# A nanobody against a Tetrahymena autophagy-related protein

The binder covers a strand of the target lined with hydrophobic side chains, together with neighboring helices and loops rich in lysine and arginine. The target is an autophagy-related protein from Tetrahymena thermophila, and the binder is a nanobody (VHH). Every structure and binding effect described here is predicted by computation rather than measured.

Target sequence: MDSNKRYKDLLSEDQRKSECENIRKSYPDKIPLIIEKHPKSKLEQIDRTKFLILEKLRVYQVNTIIRRKMSLNKVDALYLFVNDNILLRGDQCLKDVYEKYKDSDGFIYLSYCEYSSFGKNI

Starting nanobody sequence: QVQLVETGGGLVQPGGSLKLSCAASGSVSSFEYMGWYRQAPGKQRELVATMTGDGSTDSEDSVKGRFTISRDNAKNTVYLQMNSLKPEDTAVYYCNALRDVSSWDAYWGQGTQVTVSS

The two are predicted to dock like this:
Amino acid sequence: MDSNKRYKDLLSEDQRKSECENIRKSYPDKIPLIIEKHPKSKLEQIDRTKFLILEKLRVYQVNTIIRRKMSLNKVDALYLFVNDNILLRGDQCLKDVYEKYKDSDGFIYLSYCEYSSFGKNI
Amino acid sequence: QVQLVETGGGLVQPGGSLKLSCAASGSVSSFEYMGWYRQAPGKQRELVATMTGDGSTDSEDSVKGRFTISRDNAKNTVYLQMNSLKPEDTAVYYCNALRDVSSWDAYWGQGTQVTVSS
């Protein structure tokens, strides 16, 4: 285990809701994301998990941002999951993914992994 | 911190062209993405075109083929080339940039008016 702490373990629900409400007021066309290492991934866990990404971007563009920001360029493949179990397709629009899967606190929770085999059909 | 200043707006005939500039006080190559937005009277602000930090661009369907976003890293400037302008393109155009998606470090310009008068 690289780290036992997830973003939801570090902040109360009220704190997370307040963060999302404030940022959504200022930037209604951007999505507040939490991006963390998938529990089954052997990749390095990043220190920074909170992201603000334009809602019109597609998942493959989010992957590019993660690779650049987290220095994951050497990984042959990088997959994104919602709630550790729903594999995202690269051509999906982030806005549509957000509307379908956003948490009650207003964040959407993504995890990255070098393998796609951990995703389950929902 | 970064300041964004839009220039290049004005009055133009239908079918005409304008090139908007967004000058940044910091390096534009460091932004995770940049975008042009517009807001017409009585309407919500809408996205027009985006560029990600790797140089990839996209335009919204309503302006696709007519508007092109680009940048000049040496001048720290982002552009919006607008061709085949229509009266419905009349709006205040805003430049927006997000420098660091992890710190939510985003910046807006003050806007520049574009008027397409038939």

Numbering runs sequentially along each chain, without an antibody numbering scheme. All substitutions are in the binder. Each variant is made from, and compared with, the working design, meaning the best so far.

## The CDR loops and the basic patch

The variant p.Gly53Ser with p.Arg99Lys is predicted to impair binding. In the starting design, Gly53 of CDR2 only grazes target Arg68, and Arg99 of CDR3 has no lasting contact. The variant cannot be placed reliably on the target, which these sparse contacts do not explain.

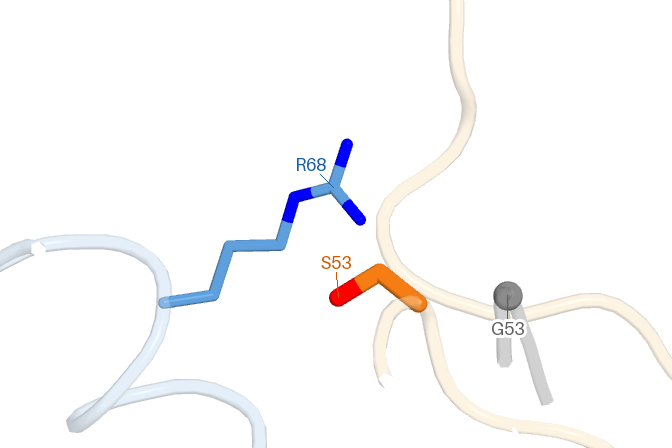
The p.Gly53Ser site beside target Arg68, with the old residue in gray, the new one in orange and the target in blue. Dashes in these pictures mark polar contacts in a single prediction; the text follows the consensus of the predictions, so the two can differ.

Combining p.Glu32Asn and p.Asp100Gly gives weaker predicted binding. Binder Glu32, in CDR1, forms a salt bridge with target Arg68, while Asp100, in CDR3, pairs with target Arg48 and Lys69. The variant has no dependable binding geometry, plausibly because it removes both negative charges facing this basic patch.

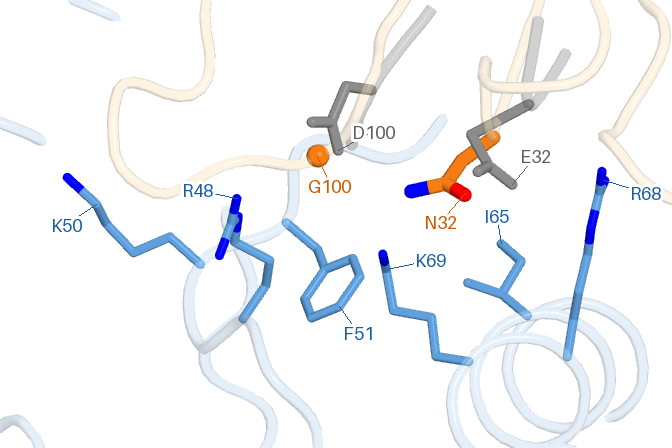
The p.Glu32Asn and p.Asp100Gly sites with target residues including Arg48, Arg68 and Lys69.

The calculation disfavors p.Asp100Gln with p.Trp104Gln. Binder Trp104 lies against target Ile23, Lys50, Phe51, Leu52 and Phe107 and hydrogen-bonds to the Phe51 backbone. Glutamine supplies neither that broad aromatic surface nor the charge of Asp100, and either loss could explain why no convincing complex emerges.

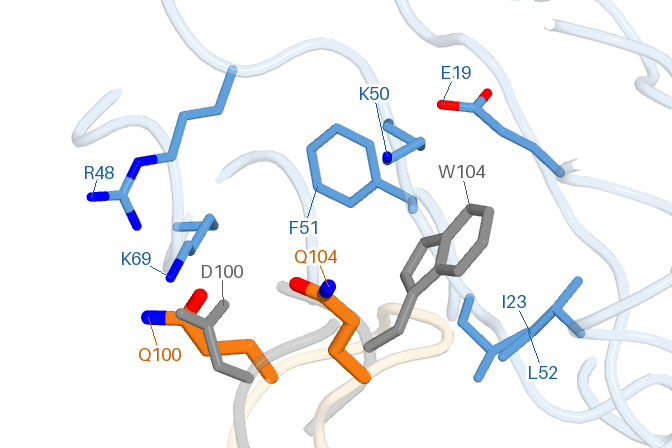
The p.Trp104Gln and p.Asp100Gln variant laid onto the earlier pose, near target Ile23, Arg48, Phe51, Leu52 and Lys69.

For p.Tyr33Phe with p.Leu98Val, the predicted effect is negative. Binder Tyr33, in CDR1, rests against target Lys30, Ile53, Leu54 and Leu57 and hydrogen-bonds to the backbone of Leu52 and Leu54. Binder Leu98, in CDR3, touches target Leu52. The variant drops a hydroxyl and shortens a hydrophobic side chain; its placement is uncertain, and the two effects cannot be separated.

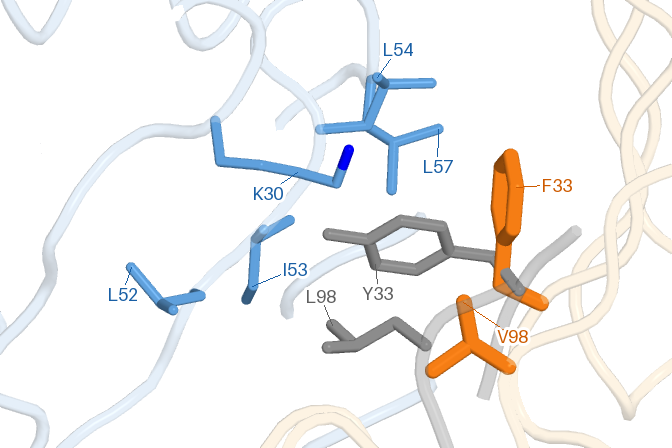
The p.Tyr33Phe and p.Leu98Val sites with target Lys30, Leu52, Ile53, Leu54 and Leu57.

The pair p.Glu32Phe and p.Asp100Trp is predicted to destabilize the complex. Aromatic rings replace the acids that engage target Arg68, Arg48 and Lys69, and no reliable pose results. Bulk apparently does not compensate for charge here. The starting sequence remains the working design.

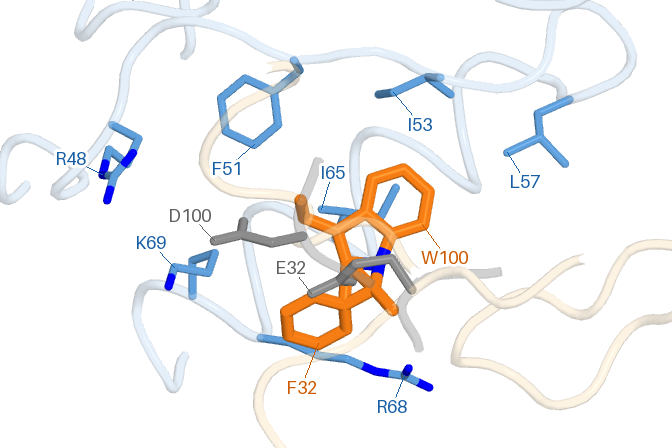
The p.Glu32Phe and p.Asp100Trp sites with target residues including Arg48, Arg68 and Lys69.

## CDR2 and the CDR3 contact surface

With p.Thr52Val and p.Ser103Asn, predicted binding is much stronger. Binder Thr52 touches target Leu57, whereas Val52 has no persistent partner; Asn103 brushes target Arg48 and Lys50, where Ser103 has no stable contact.

The gain may come from adjustments elsewhere. Binder Asp58 acquires a salt bridge with target Lys56, and framework residues Tyr37 and Leu47 meet target Tyr27 and Asp29, respectively. Meanwhile, binder Tyr33 loses target Ile53 and its hydrogen bond to the Leu54 backbone. Both substitutions enter the working design.

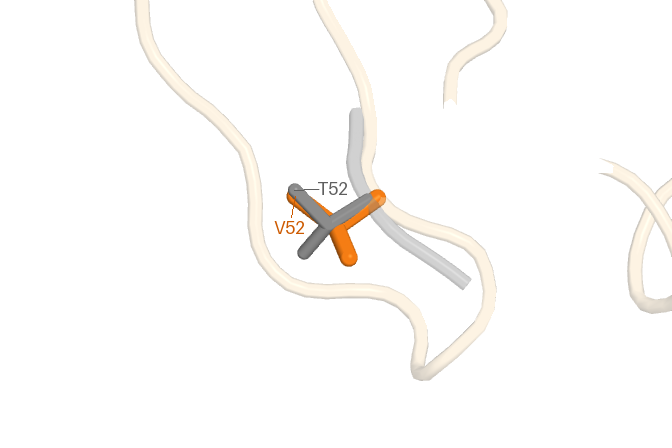
The p.Thr52Val site, with the old binder laid onto the new pose and no target residue near enough to draw.

The variant p.Leu98Pro with p.Asp100Ser is strongly disfavored by the calculation. Binder Leu98 now lies against target Lys30 and Leu52, and Asp100 still bridges target Arg48 and Lys69. Proline constrains the backbone and serine removes the charge, either of which might leave the binder without a well-defined position, as happens here.

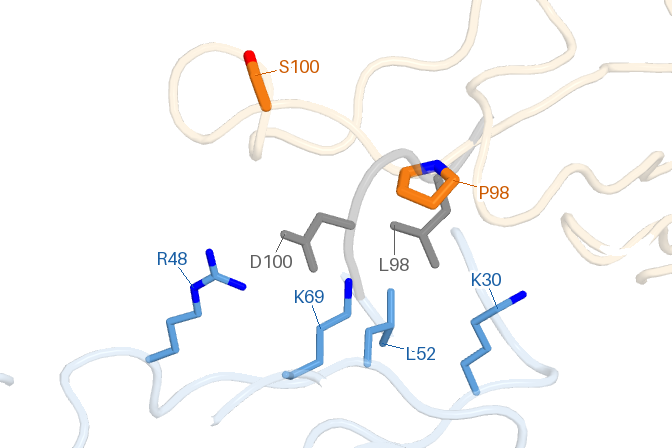
The p.Asp100Ser and p.Leu98Pro variant laid onto the earlier pose, with target Lys30, Arg48, Leu52 and Lys69.

Together, p.Asp58Gln and p.Ser102Phe are predicted to impair binding severely. Glutamine cannot keep the salt bridge from CDR2 to target Lys56. In CDR3, Ser102 hydrogen-bonds to target Arg48 and sits against Phe51, so phenylalanine removes a hydroxyl and may crowd the site. The variant yields no trustworthy arrangement.

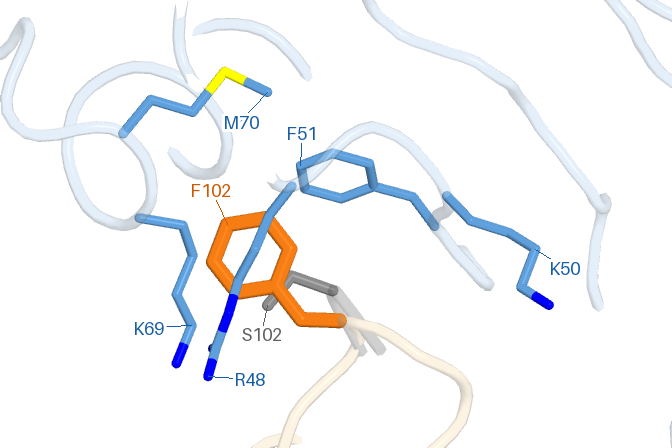
The p.Ser102Phe site with target Arg48, Lys50, Phe51, Lys69 and Met70.

The predicted effect of p.Glu32Asp with p.Ala106Gly is positive. Binder Glu32 by now pairs with target Lys69, and the shorter aspartate preserves that salt bridge. In CDR3, Gly106 only skims target Tyr27, which alanine contacts more fully. Binder Ser102 gains contact with target Lys69, while Tyr37 loses target Tyr27. The retained charge may explain why the change is tolerated, but the source of the gain is unclear. Both substitutions are kept.

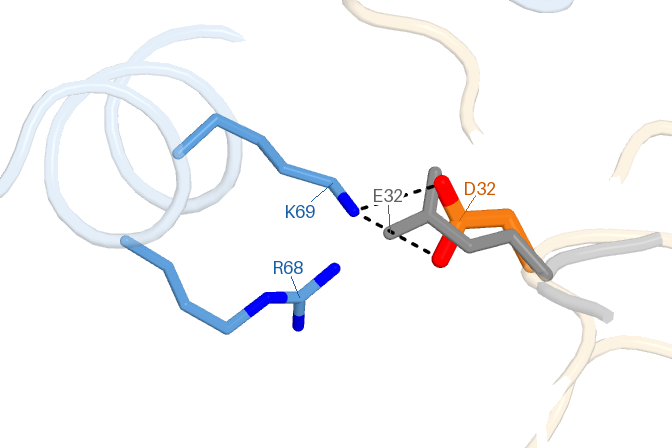
The p.Glu32Asp site beside target Arg68 and Lys69.

Adding p.Ser56Thr and p.Asn103Arg is predicted to improve binding. Neither serine nor threonine at CDR2 position 56 holds a steady contact in this comparison, and Arg103, like asparagine, only grazes target Lys50. The contacts offer no explanation, but this variant becomes the working design.

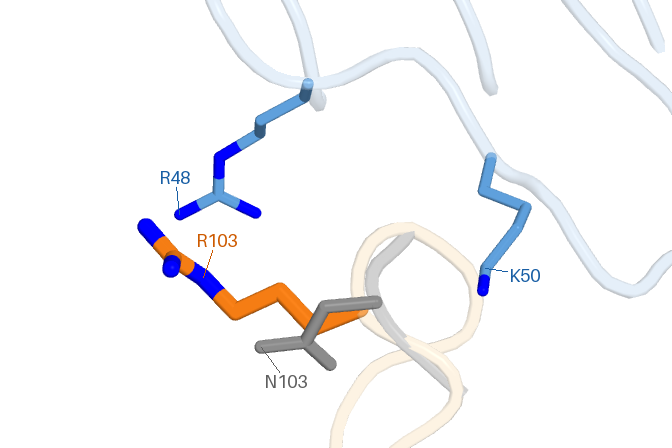
The p.Asn103Arg site beside target Arg48 and Lys50.

Predicted binding is much weaker for p.Leu98Gln with p.Arg103Trp. The polar Gln98 keeps little of leucine's contact with target Lys30 and Leu52. Trp103 reaches target Ile23, Lys50 and Phe107, the surface that binder Trp104 occupies in the working design. The binder shifts, gaining CDR1 contacts but losing the hydrogen bond from its Tyr37 to target Asp29. Added aromatic contact seems unable to offset the disturbance.

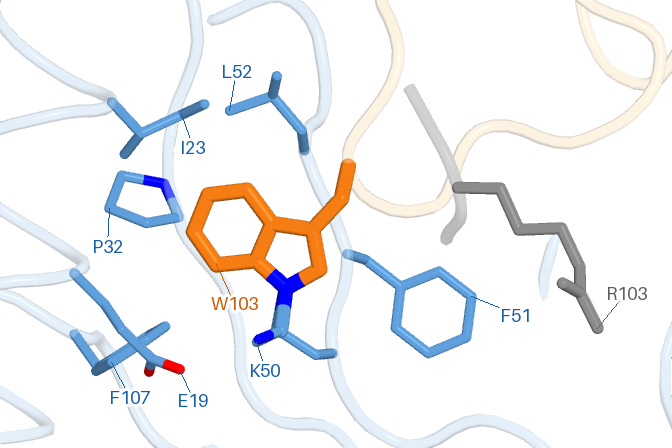
The p.Arg103Trp site, with the old binder laid onto the new pose, near target residues including Ile23, Lys50 and Phe107.

The combination of p.Ala97Tyr and p.Ser102Glu is predicted to destabilize the complex greatly. Both CDR3 residues are small beforehand: Ala97 lightly touches target Tyr27, and Ser102 fits against target Phe51 and Lys69. No credible pose is found. Although glutamate might seem suited to a basic neighborhood, either larger side chain may fit poorly.

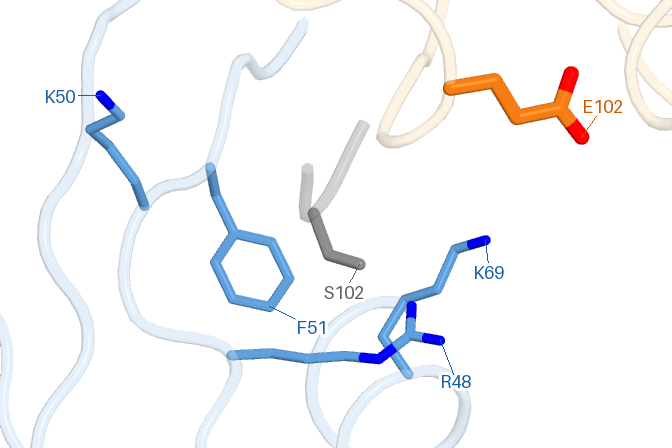
The p.Ser102Glu variant laid onto the earlier pose, with target Arg48, Lys50, Phe51 and Lys69.

## The surface around target Lys30 and Gln61

The calculation favors p.Tyr33Asp with p.Arg99Lys. At this stage binder Tyr33 simply leans on target Lys30, and aspartate turns that contact into a salt bridge. Position 99 still has no regular partner, making the new charge pair the likelier contributor, though it is not tested alone.

Binder Val52 also meets target Leu54, Asp54 hydrogen-bonds to target Gln61, and Tyr37 touches target Pro28. Lost are the salt bridge from binder Asp58 to target Lys56 and a hydrogen bond from binder Tyr37 to target Lys30. Both substitutions are carried forward.

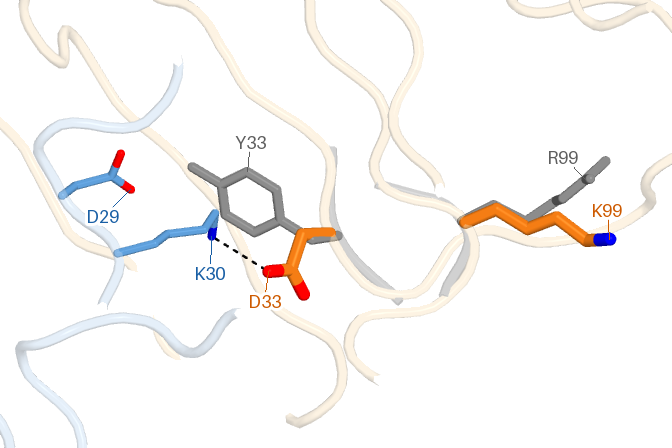
The p.Tyr33Asp and p.Arg99Lys variant with target Asp29 and Lys30.

For p.Asp54Glu with p.Ser102Gly, the predicted effect is strongly negative. The longer Glu54 in CDR2 loses the hydrogen bond to target Gln61. Gly102 gives up serine's hydrogen bond to target Arg48 and its fit against Phe51 and Lys69. Binder Val52 and Thr56 also leave target Leu54 and Leu57, respectively. New hydrogen bonds elsewhere apparently do not repay these losses.

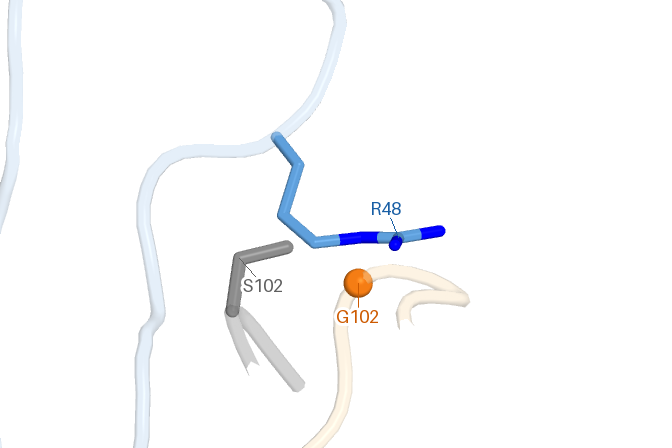
The p.Ser102Gly site beside target Arg48, with the old binder laid onto the new pose.

## CDR3 beside target Tyr27

The substitutions p.Gly106Ser and p.Tyr107Gly are predicted to impair binding sharply. Ser106 makes fuller contact with target Tyr27 than glycine does, while position 107 only brushes it before and after. Binder Asp58 regains its salt bridge with target Lys56, but contacts with target Pro28, Leu54 and Gln61 from binder Tyr37, Val52 and Asp54 disappear. A change in loop shape could be responsible, since the local contacts reveal no penalty.

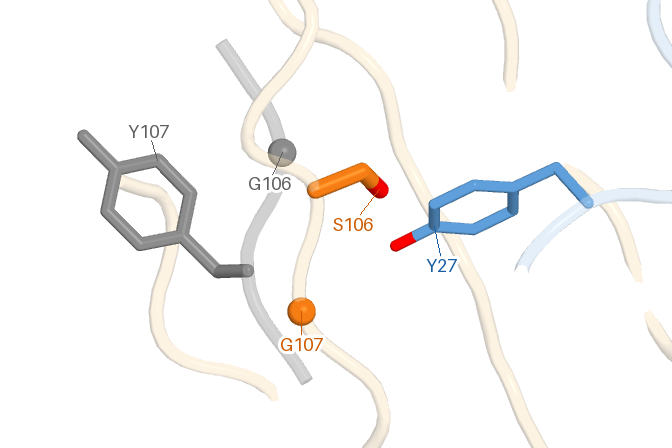
The p.Gly106Ser and p.Tyr107Gly sites beside target Tyr27.

With p.Trp104Pro and p.Gly106Asp, predicted binding is far weaker. Binder Trp104 spans target Ile23, Pro32, Lys50, Phe51, Leu52 and Phe107. Of these, proline keeps only Leu52, and a backbone hydrogen bond to target Tyr27 replaces the one to Phe51. Asp106 also rests on target Tyr27, and the whole binder shifts. Loss of the large aromatic anchor is the likeliest cause.

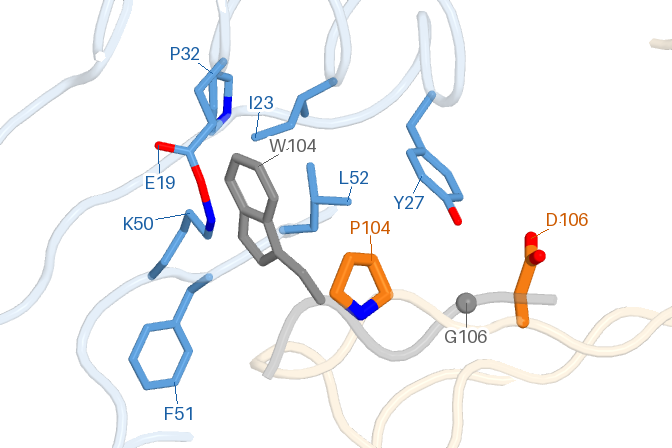
The p.Trp104Pro and p.Gly106Asp sites with target residues including Ile23, Tyr27, Pro32, Phe51 and Leu52.

## The interface as a whole

The best design carries p.Glu32Asp, p.Tyr33Asp, p.Thr52Val, p.Ser56Thr, p.Arg99Lys, p.Ser103Arg and p.Ala106Gly. Its predicted binding is much stronger than that of the starting nanobody, and its interface is modelled with confidence.

Final nanobody sequence: QVQLVETGGGLVQPGGSLKLSCAASGSVSSFDDMGWYRQAPGKQRELVATMVGDGTTDSEDSVKGRFTISRDNAKNTVYLQMNSLKPEDTAVYYCNALKDVSRWDGYWGQGTQVTVSS

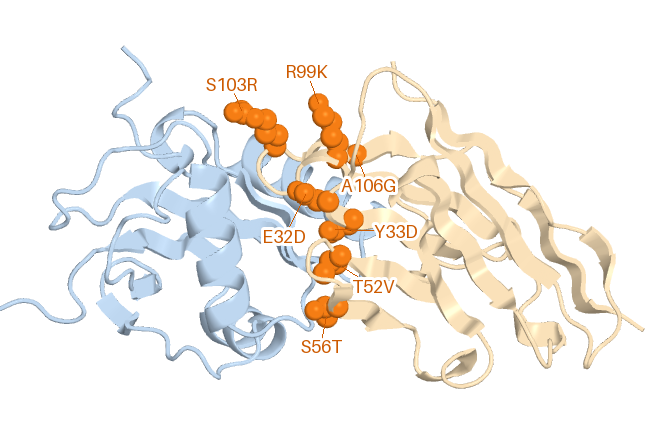
The final complex, with the target in pale blue, the binder in pale orange and side chains that differ from the start as orange spheres.

The predictions favor a hydrophobic core bordered by well-placed acids. Binder Trp104 fills the site around target Ile23, Phe51 and Phe107, Leu98 covers target Lys30 and Leu52, and Val101 hydrogen-bonds backbone to backbone with target Leu52. Around them, binder Asp100 pairs with target Arg48 and Lys69, Asp32 with Lys69, and Asp33 with Lys30. A small hydroxyl-bearing side chain suits binder position 102, beside target Arg48.

In CDR2, Val52 meets target Leu54, while the short polar Asp54 and Thr56 hydrogen-bond to target Gln61. Framework residues Tyr37, Leu47 and Trp108 cover the target stretch from Ser26 to Asp29. Charge matching is imperfect, with binder Asp58 near target Glu55 and binder Arg103 near target Arg48.

The calculations argue against neutralizing Asp100, replacing Trp104 or Leu98, or changing the size of Ser102, and extra contact with target Tyr27 from binder position 106 brings no evident reward. Because every variant changes two residues, these preferences for individual positions remain inferences.